Designing a minibinder against a VapC family toxin

The target was a type II toxin-antitoxin system VapC family toxin from Burkholderiales.

Target sequence: MCSTPTSCRNSGTAKPNPSAAVREWAASVPQSSFFLSAITVLELETGILRLERREPPQGGALRRWFDGLRDAFDGRILPFDDRAAMLCAPMHVPDPKDYRDAMIAATAIAHRFTLVTRNVRDFEQTAVKLFDPWTGGR

Starting binder: DDDDDDDVAILLRRLLIFFLYSQRLMRQANPGNPIFFALVQAIEFIDKFEKVLEKRDRKRRRDSKEVRDLRRFFYSALEIFVPPPPDAQ

Backbone model:
Amino acid sequence: MCSTPTSCRNSGTAKPNPSAAVREWAASVPQSSFFLSAITVLELETGILRLERREPPQGGALRRWFDGLRDAFDGRILPFDDRAAMLCAPMHVPDPKDYRDAMIAATAIAHRFTLVTRNVRDFEQTAVKLFDPWTGGR
Amino acid sequence: DDDDDDDVAILLRRLLIFFLYSQRLMRQANPGNPIFFALVQAIEFIDKFEKVLEKRDRKRRRDSKEVRDLRRFFYSALEIFVPPPPDAQ
């Protein structure tokens, strides 16, 4: 039996089945423990509004999905507040950073939460704790 | 270039139908975490779609905007916060 399959490193250009790793991680964490940033809600609403203008039937369908998402996360959508703003501001000095990414990271830092994302590179210059479920955090 | 908007619009509709249908199936099969699993599948579909577009038309400027917007949407939905473990104190 292989005693340490999780210690093996990926070395190739062709990746194994990364959706298996993501599914294993998702099975280990209940959805009821997930939180969202209000900035994420802003991004999703913006995208739905754009789609509703261009493709009304598809926009309406995605709207209904998003309403369900907001209901599922009721009480677990974190605001961008004064504390997050104080954590966010240093991320823009001396070098500017994308406000969206900085505000998401600052919200997570304010609550000591880990930010789950596939786009780890977008947040590497922040102090936020990151987890990429496709790579197991690497 | 002249028909690129129509092609992208057709593929966007197929992706959205796939996403909504996939979420319904995932809700039935994995009731504990259906939203996250459906988002994973949508993102993997977008990755394949971008590779198809890249091969077909490397001269387009406008069609990649629609794919970028859709990618931003689903990747944003997957950006979630997880609290520290309870035993971490």

All structures and binding effects described here were predicted by computer, not measured in an experiment.

1. The replacements Phe36His, Asp47Thr and Leu78Ile were together predicted to be harmless. Binder residue 36 gave up packing against target Val22, Trp25 and Phe34 but gained a hydrogen bond to the Ala27 backbone. Thr47 lost the salt bridge to target Arg118, while Ile78 stayed against Trp134. Gains and losses may have balanced as the binder shifted, and the starting design remained the baseline.

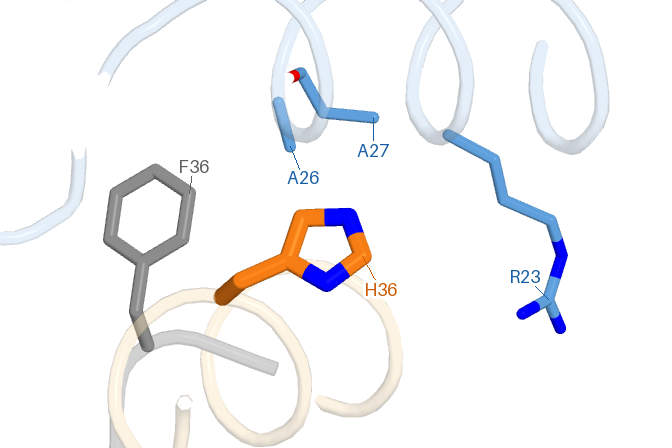
Binder Phe36His near target Arg23, Ala26 and Ala27, with the old side chain gray, the new one orange and target residues blue. Throughout, dashed lines are the polar contacts of just the one model drawn; only those that persist from model to model count as bonds in the text.

2. With Leu39Ala, Glu66Arg and Phe81His, predicted affinity decreased. Binder Phe81, on a short strand, had filled a largely hydrophobic pocket; the more polar histidine kept the backbone pairing with target Phe35 but lost Leu36 and Leu115, suggesting a poorer fit. Ala39 no longer reached target Trp65, and Arg66 gave up a salt bridge to target Arg54.

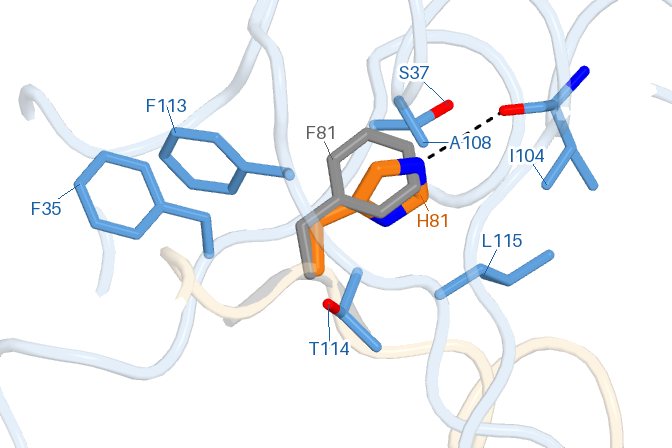
Binder Phe81His among target Phe35, Ile104, Phe113 and Leu115.

3. Phe37Tyr, Leu78Glu and Gln89Arg were predicted to be very harmful. No reliable binding arrangement emerged, so the new contacts were unknown. Binder Phe37 had rested on target Arg23 and Ala26, and Leu78 on Trp134, while Gln89 had no stable partner. A charge at position 78, where isoleucine had been tolerated, was one possible cause.

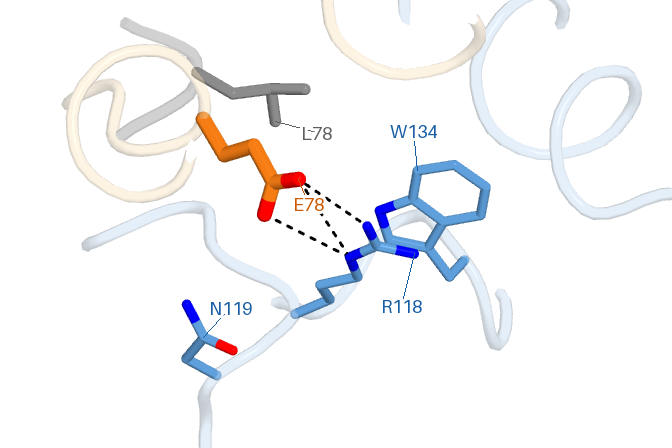
Binder Leu78Glu near target Arg118, Asn119 and Trp134.

4. Next came Ile35Lys, Phe37Glu and Val82His, and predicted affinity decreased sharply. Again the binder could not be placed with confidence. All three replacements put polar or charged groups where greasy side chains had met the target, including its Leu69, Ala26 and Phe34, which probably made those contacts costly to bury.

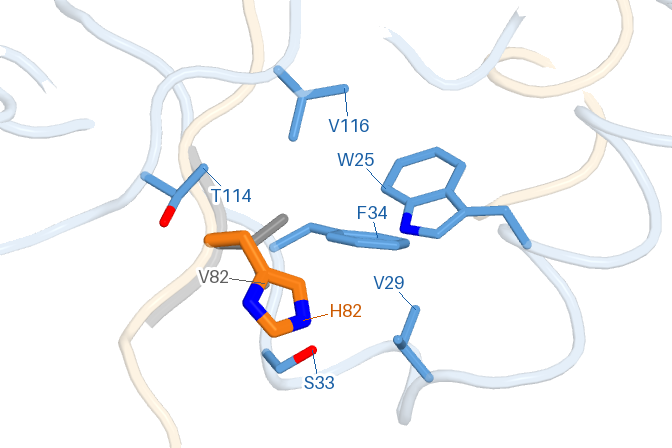
Binder Val82His near target Trp25, Phe34 and Val116.

5. After Asn30Ser, Glu66Ile and Pro83Ala, predicted affinity increased greatly. Unlike proline, alanine has a backbone NH to donate, and binder Ala83 formed a backbone hydrogen bond with target Ser33, plausibly extending the strand pairing. Ile66 lay against target Arg54 without the former salt bridge, and Ser30 had no lasting contact. The binder also shifted, bringing its Leu12 onto target Glu55 and Gln58. All three replacements entered the baseline, their separate contributions unresolved.

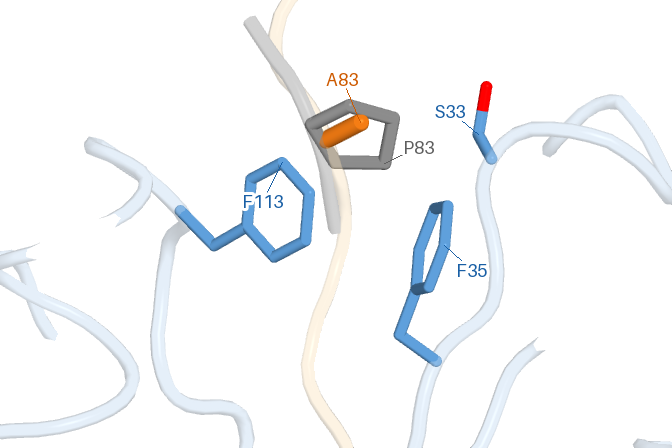
Binder Pro83Ala beside target Ser33, Phe35 and Phe113.

6. The combination of Leu12Tyr, Gly32Gln and Tyr75Gln was predicted to be harmful. In the binder's first helix, the larger Tyr12 reached target Leu51 but lost a backbone hydrogen bond to Gln58. Gln75 gave up tyrosine's packing on target Arg118 and its bond to Asn119. Either loss could have mattered, whereas position 32 only grazed the target before and after.

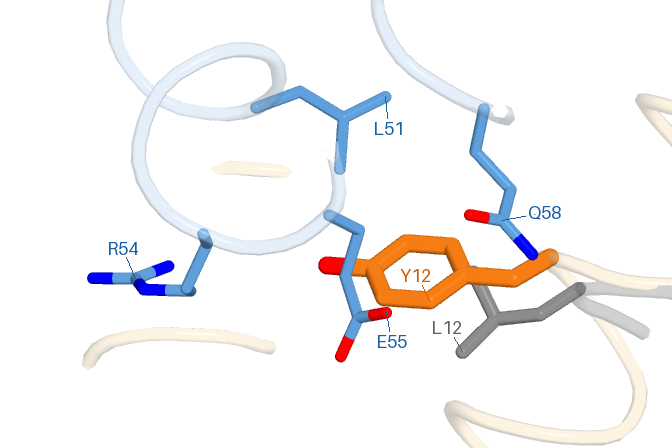
Binder Leu12Tyr near target Leu51, Glu55 and Gln58.

7. Predicted affinity decreased steeply with Leu16Phe, Leu39Glu and Ile66Thr. Binder Leu16 had lain against target Pro57 and Gln58, but the rigid phenylalanine ring found no stable partner. Glu39 moved from target Phe34 to Trp65, and Thr66 hydrogen-bonded to Arg54. The binder shifted, and a loosened first helix may have contributed to the decrease.

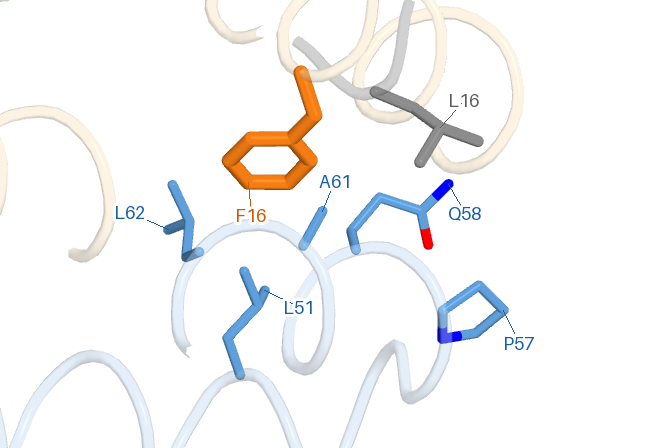
Binder Leu16Phe near target Pro57, Gln58 and Leu62.

8. This step combined Leu15Tyr, Glu50Tyr and Ile66Gln and was predicted to be strongly harmful. Neither tyrosine held on to the target, so binder position 15 lost Gln58 and Leu62, and position 50 lost its salt bridge to Arg118. Gln66 still touched target Arg54. The binder moved, its Leu12 lost its contacts too, and the first helix again seemed poorly seated.

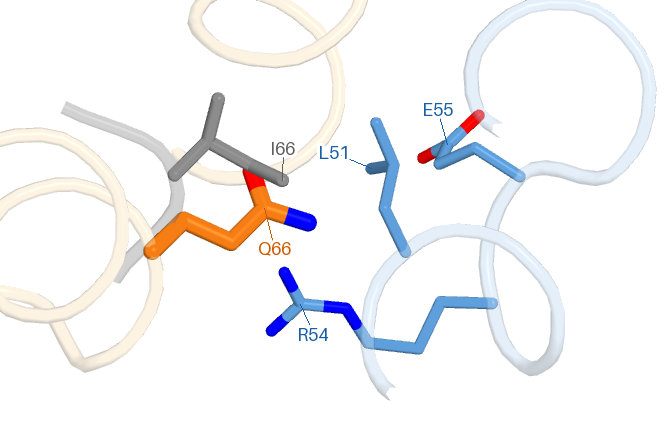
Binder Ile66Gln near target Leu51, Arg54 and Glu55.

9. Leu16Arg, Gly32Gln and Lys65Glu were predicted to be helpful. Binder Lys65 had scarcely touched the like-charged target Arg54, whereas Glu65 packed against it and formed a salt bridge, a likely source of the gain. Arg16 preserved the contacts with target Pro57 and Gln58, presumably through its flexible hydrocarbon stem, and Gln32 stayed peripheral. This design became the baseline.

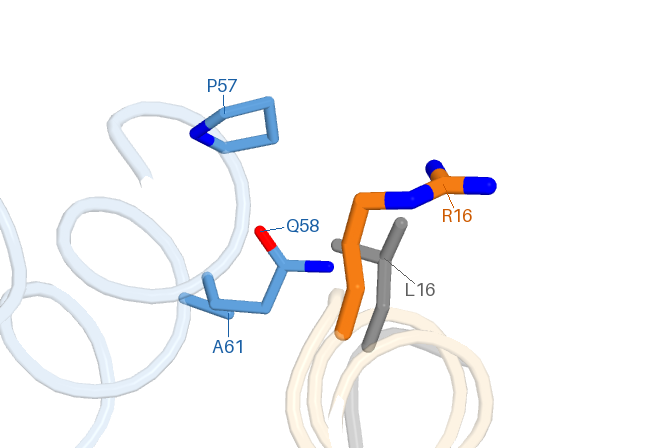
Binder Leu16Arg beside target Pro57, Gln58 and Ala61.

10. When Val40Ile, Glu44Asp and Glu79Leu were introduced, predicted affinity decreased. Binder Ile40 and Asp44 both gained contact with target Arg23, the latter through a salt bridge. Leu79, just before the strand, packed against target Leu115 and Phe123 but lost the links to Arg100 and Thr40. Those polar interactions were perhaps worth more than the additions.

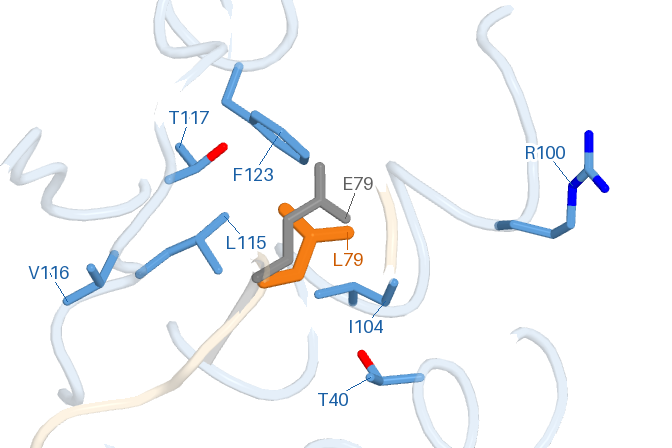
Binder Glu79Leu among target Thr40, Arg100, Leu115 and Phe123.

11. Glu65Asp, Phe74Tyr and Glu79Asp brought a large decrease in predicted affinity. Both binder aspartates kept the negative charge but, one carbon shorter, lost the salt bridges to target Arg54 and Arg100. Reach apparently mattered as well as charge. Tyr74, with its added hydroxyl, also lost phenylalanine's contact with target Leu62.

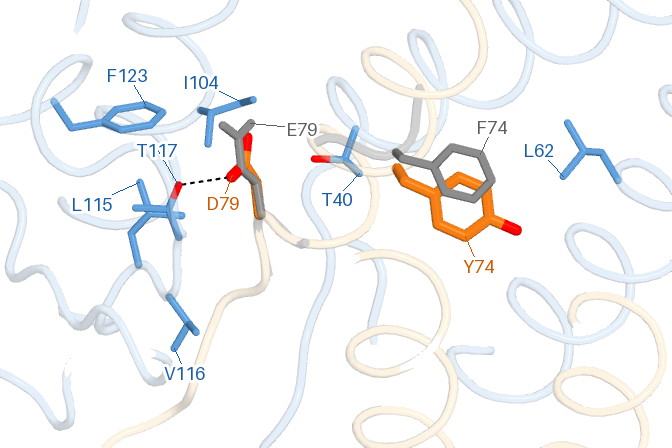
Binder Glu79Asp and Phe74Tyr, with target Thr40, Leu62, Thr117 and Phe123.

12. The set Arg16Gly, Glu65Tyr and Ile80Phe was predicted to be very harmful. Binder Phe80 kept the backbone pairing with target Val116 and added contact with Trp25, so the trouble may have lain elsewhere. Gly16 had no side chain to lay against target Pro57 and Gln58, and neutral Tyr65 could not form the salt bridge to Arg54.

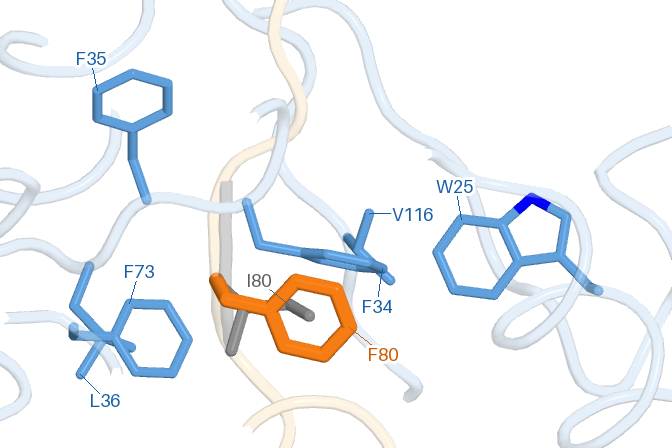
Binder Ile80Phe among target Trp25, Phe34 and Val116.

13. With Arg14Tyr, Lys48Arg and Glu65Met, predicted affinity decreased markedly. Binder positions 14 and 48 had no lasting target contact in either form. Met65 still packed against target Arg54 but offered no charge, which pointed again to the salt bridge. Indirect effects were also possible, since binder Arg16 lost its contacts.

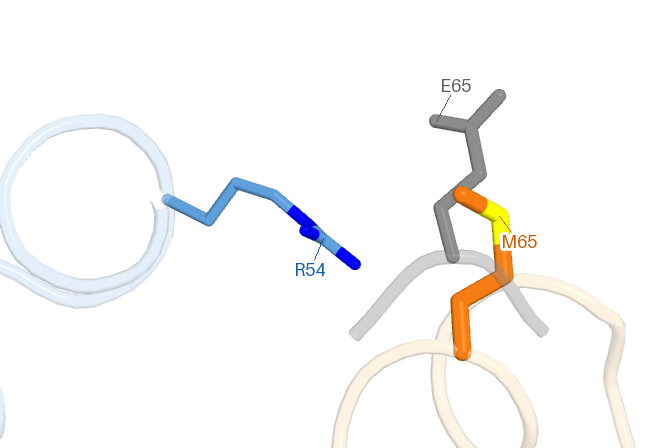
Binder Glu65Met beside target Arg54.

14. Arg14Ile, Pro34Lys and Ile80Thr were predicted to be harmful. Binder Lys34 gained a salt bridge to target Asp71, and position 14 still had no partner. The smaller, polar Thr80 kept its backbone bond but traded packing on target Phe34 and Val116 for Leu36, probably covering this hydrophobic patch less well.

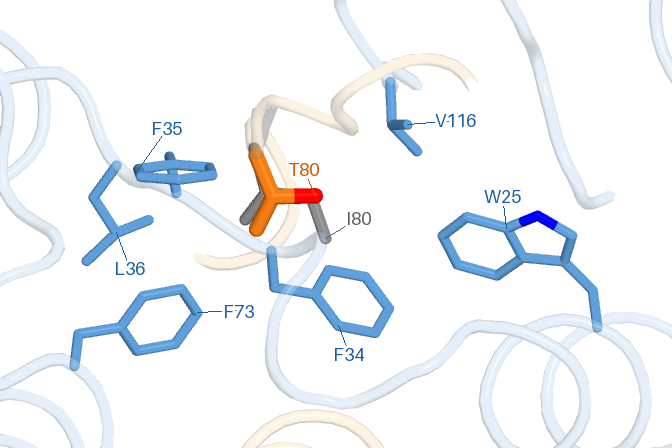
Binder Ile80Thr near target Phe34, Leu36 and Val116.

15. Following Leu12Lys, Gln23Met and Glu50Arg, predicted affinity decreased substantially. Binder Met23 gained packing against target Arg64 and Trp65, but Lys12 lost leucine's hold on Glu55 and Gln58, and nearby Leu15 came away too. Arg50 abandoned what had been only a faint contact with target Arg118. A less secure first helix was a plausible explanation.

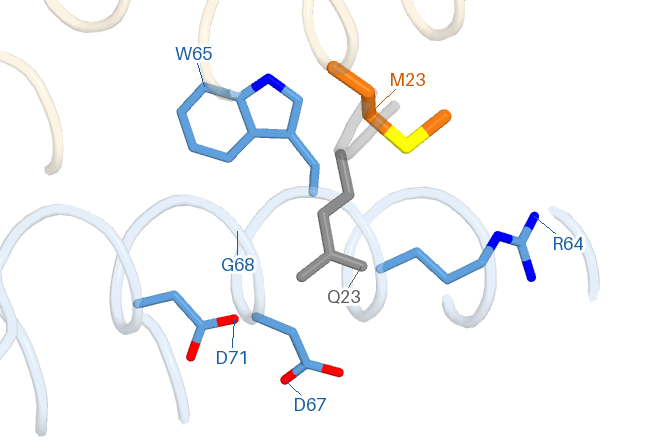
Binder Gln23Met near target Arg64, Trp65 and Gly68.

16. Arg14Ser, Phe73Leu and Val82Ala were predicted to be severely harmful. Binder Phe73, in the fourth helix, had fitted among target Leu44, Gly47, Ile48, Leu62 and Trp65. Leucine missed Ile48 and Trp65, suggesting that this pocket favored the larger ring. Ala82 retained valine's target partners, and Ser14, like the arginine before it, had none.

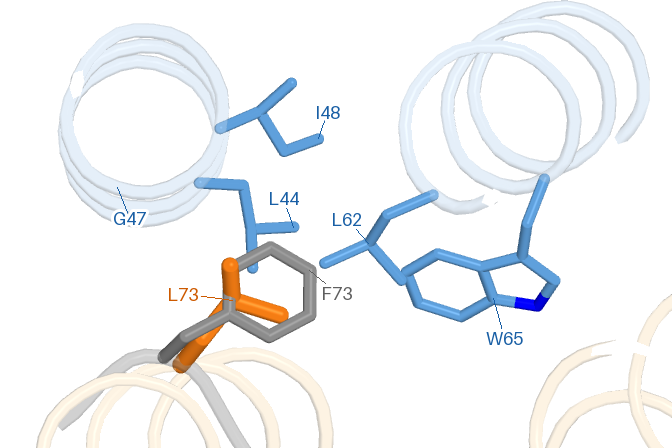
Binder Phe73Leu among target Leu44, Ile48, Leu62 and Trp65.

17. Predicted affinity decreased with Gln41Arg, Ile66Ala and Glu79Ser. Binder Ser79 hydrogen-bonded to target Thr40 but, like leucine and aspartate earlier, made no salt bridge to Arg100, a likely cost. Arg41 only brushed target Trp65, where glutamine had packed, and position 66 remained a marginal contact.

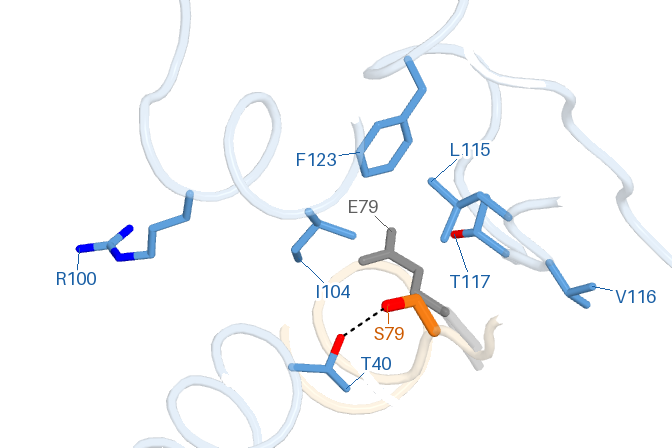
Binder Glu79Ser near target Thr40, Arg100 and Phe123.

18. Val40Ser, Arg72Gln and Phe81Asn were predicted to be highly harmful. Binder Asn81 kept its backbone bond but lost most of the pocket, including target Ile104, Ala108 and Leu115; like histidine, it seemed too small and polar. Gln72 lost the salt bridge to target Glu43, while Ser40 gained contact with Trp134 as the binder shifted.

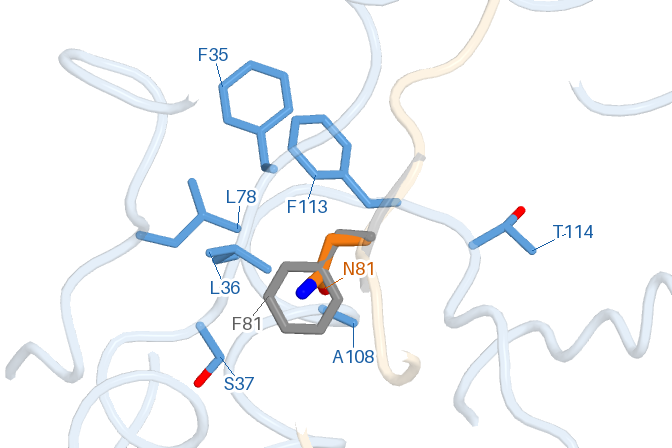
Binder Phe81Asn near target Phe35, Leu36, Ala108 and Phe113.

The best design was the baseline from step 9, carrying Leu16Arg, Asn30Ser, Gly32Gln, Lys65Glu, Glu66Ile and Pro83Ala. Its predicted affinity was far above that of the starting binder, and its interface was modelled with confidence.

Final binder: DDDDDDDVAILLRRLRIFFLYSQRLMRQASPQNPIFFALVQAIEFIDKFEKVLEKRDRKRRRDSEIVRDLRRFFYSALEIFVAPPPDAQ

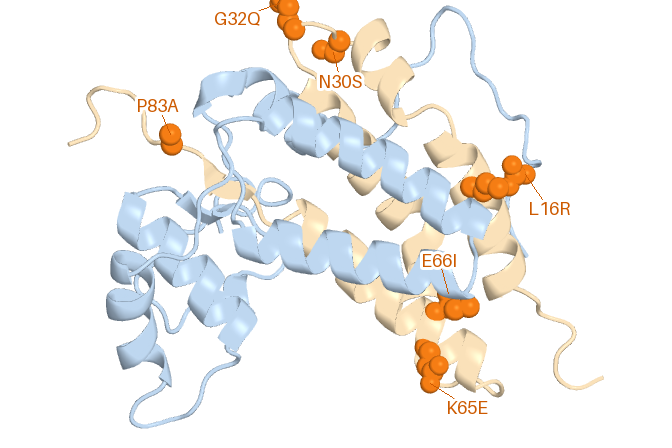
The whole final complex, with the target pale blue, the binder pale orange and side chains that differ from the start as orange spheres.

Because replacements always came in groups, the lessons for single positions remained inferences. The predictions favored phenylalanine at binder positions 73 and 81, filling the target's pockets around Trp65 and Ile104. They favored backbone pairing along binder residues 80 to 83, with a sizeable hydrophobic side chain at 80 and alanine rather than proline at 83. Glutamates at binder positions 65 and 79 supplied the charge and reach for target Arg54 and Arg100, while leucines at 12 and 15 and arginine at 16 held the first helix against target Gln58. The predictions argued against shrinking either phenylalanine, shortening or neutralizing either glutamate, and putting aromatic rings or glycine on that face of the first helix.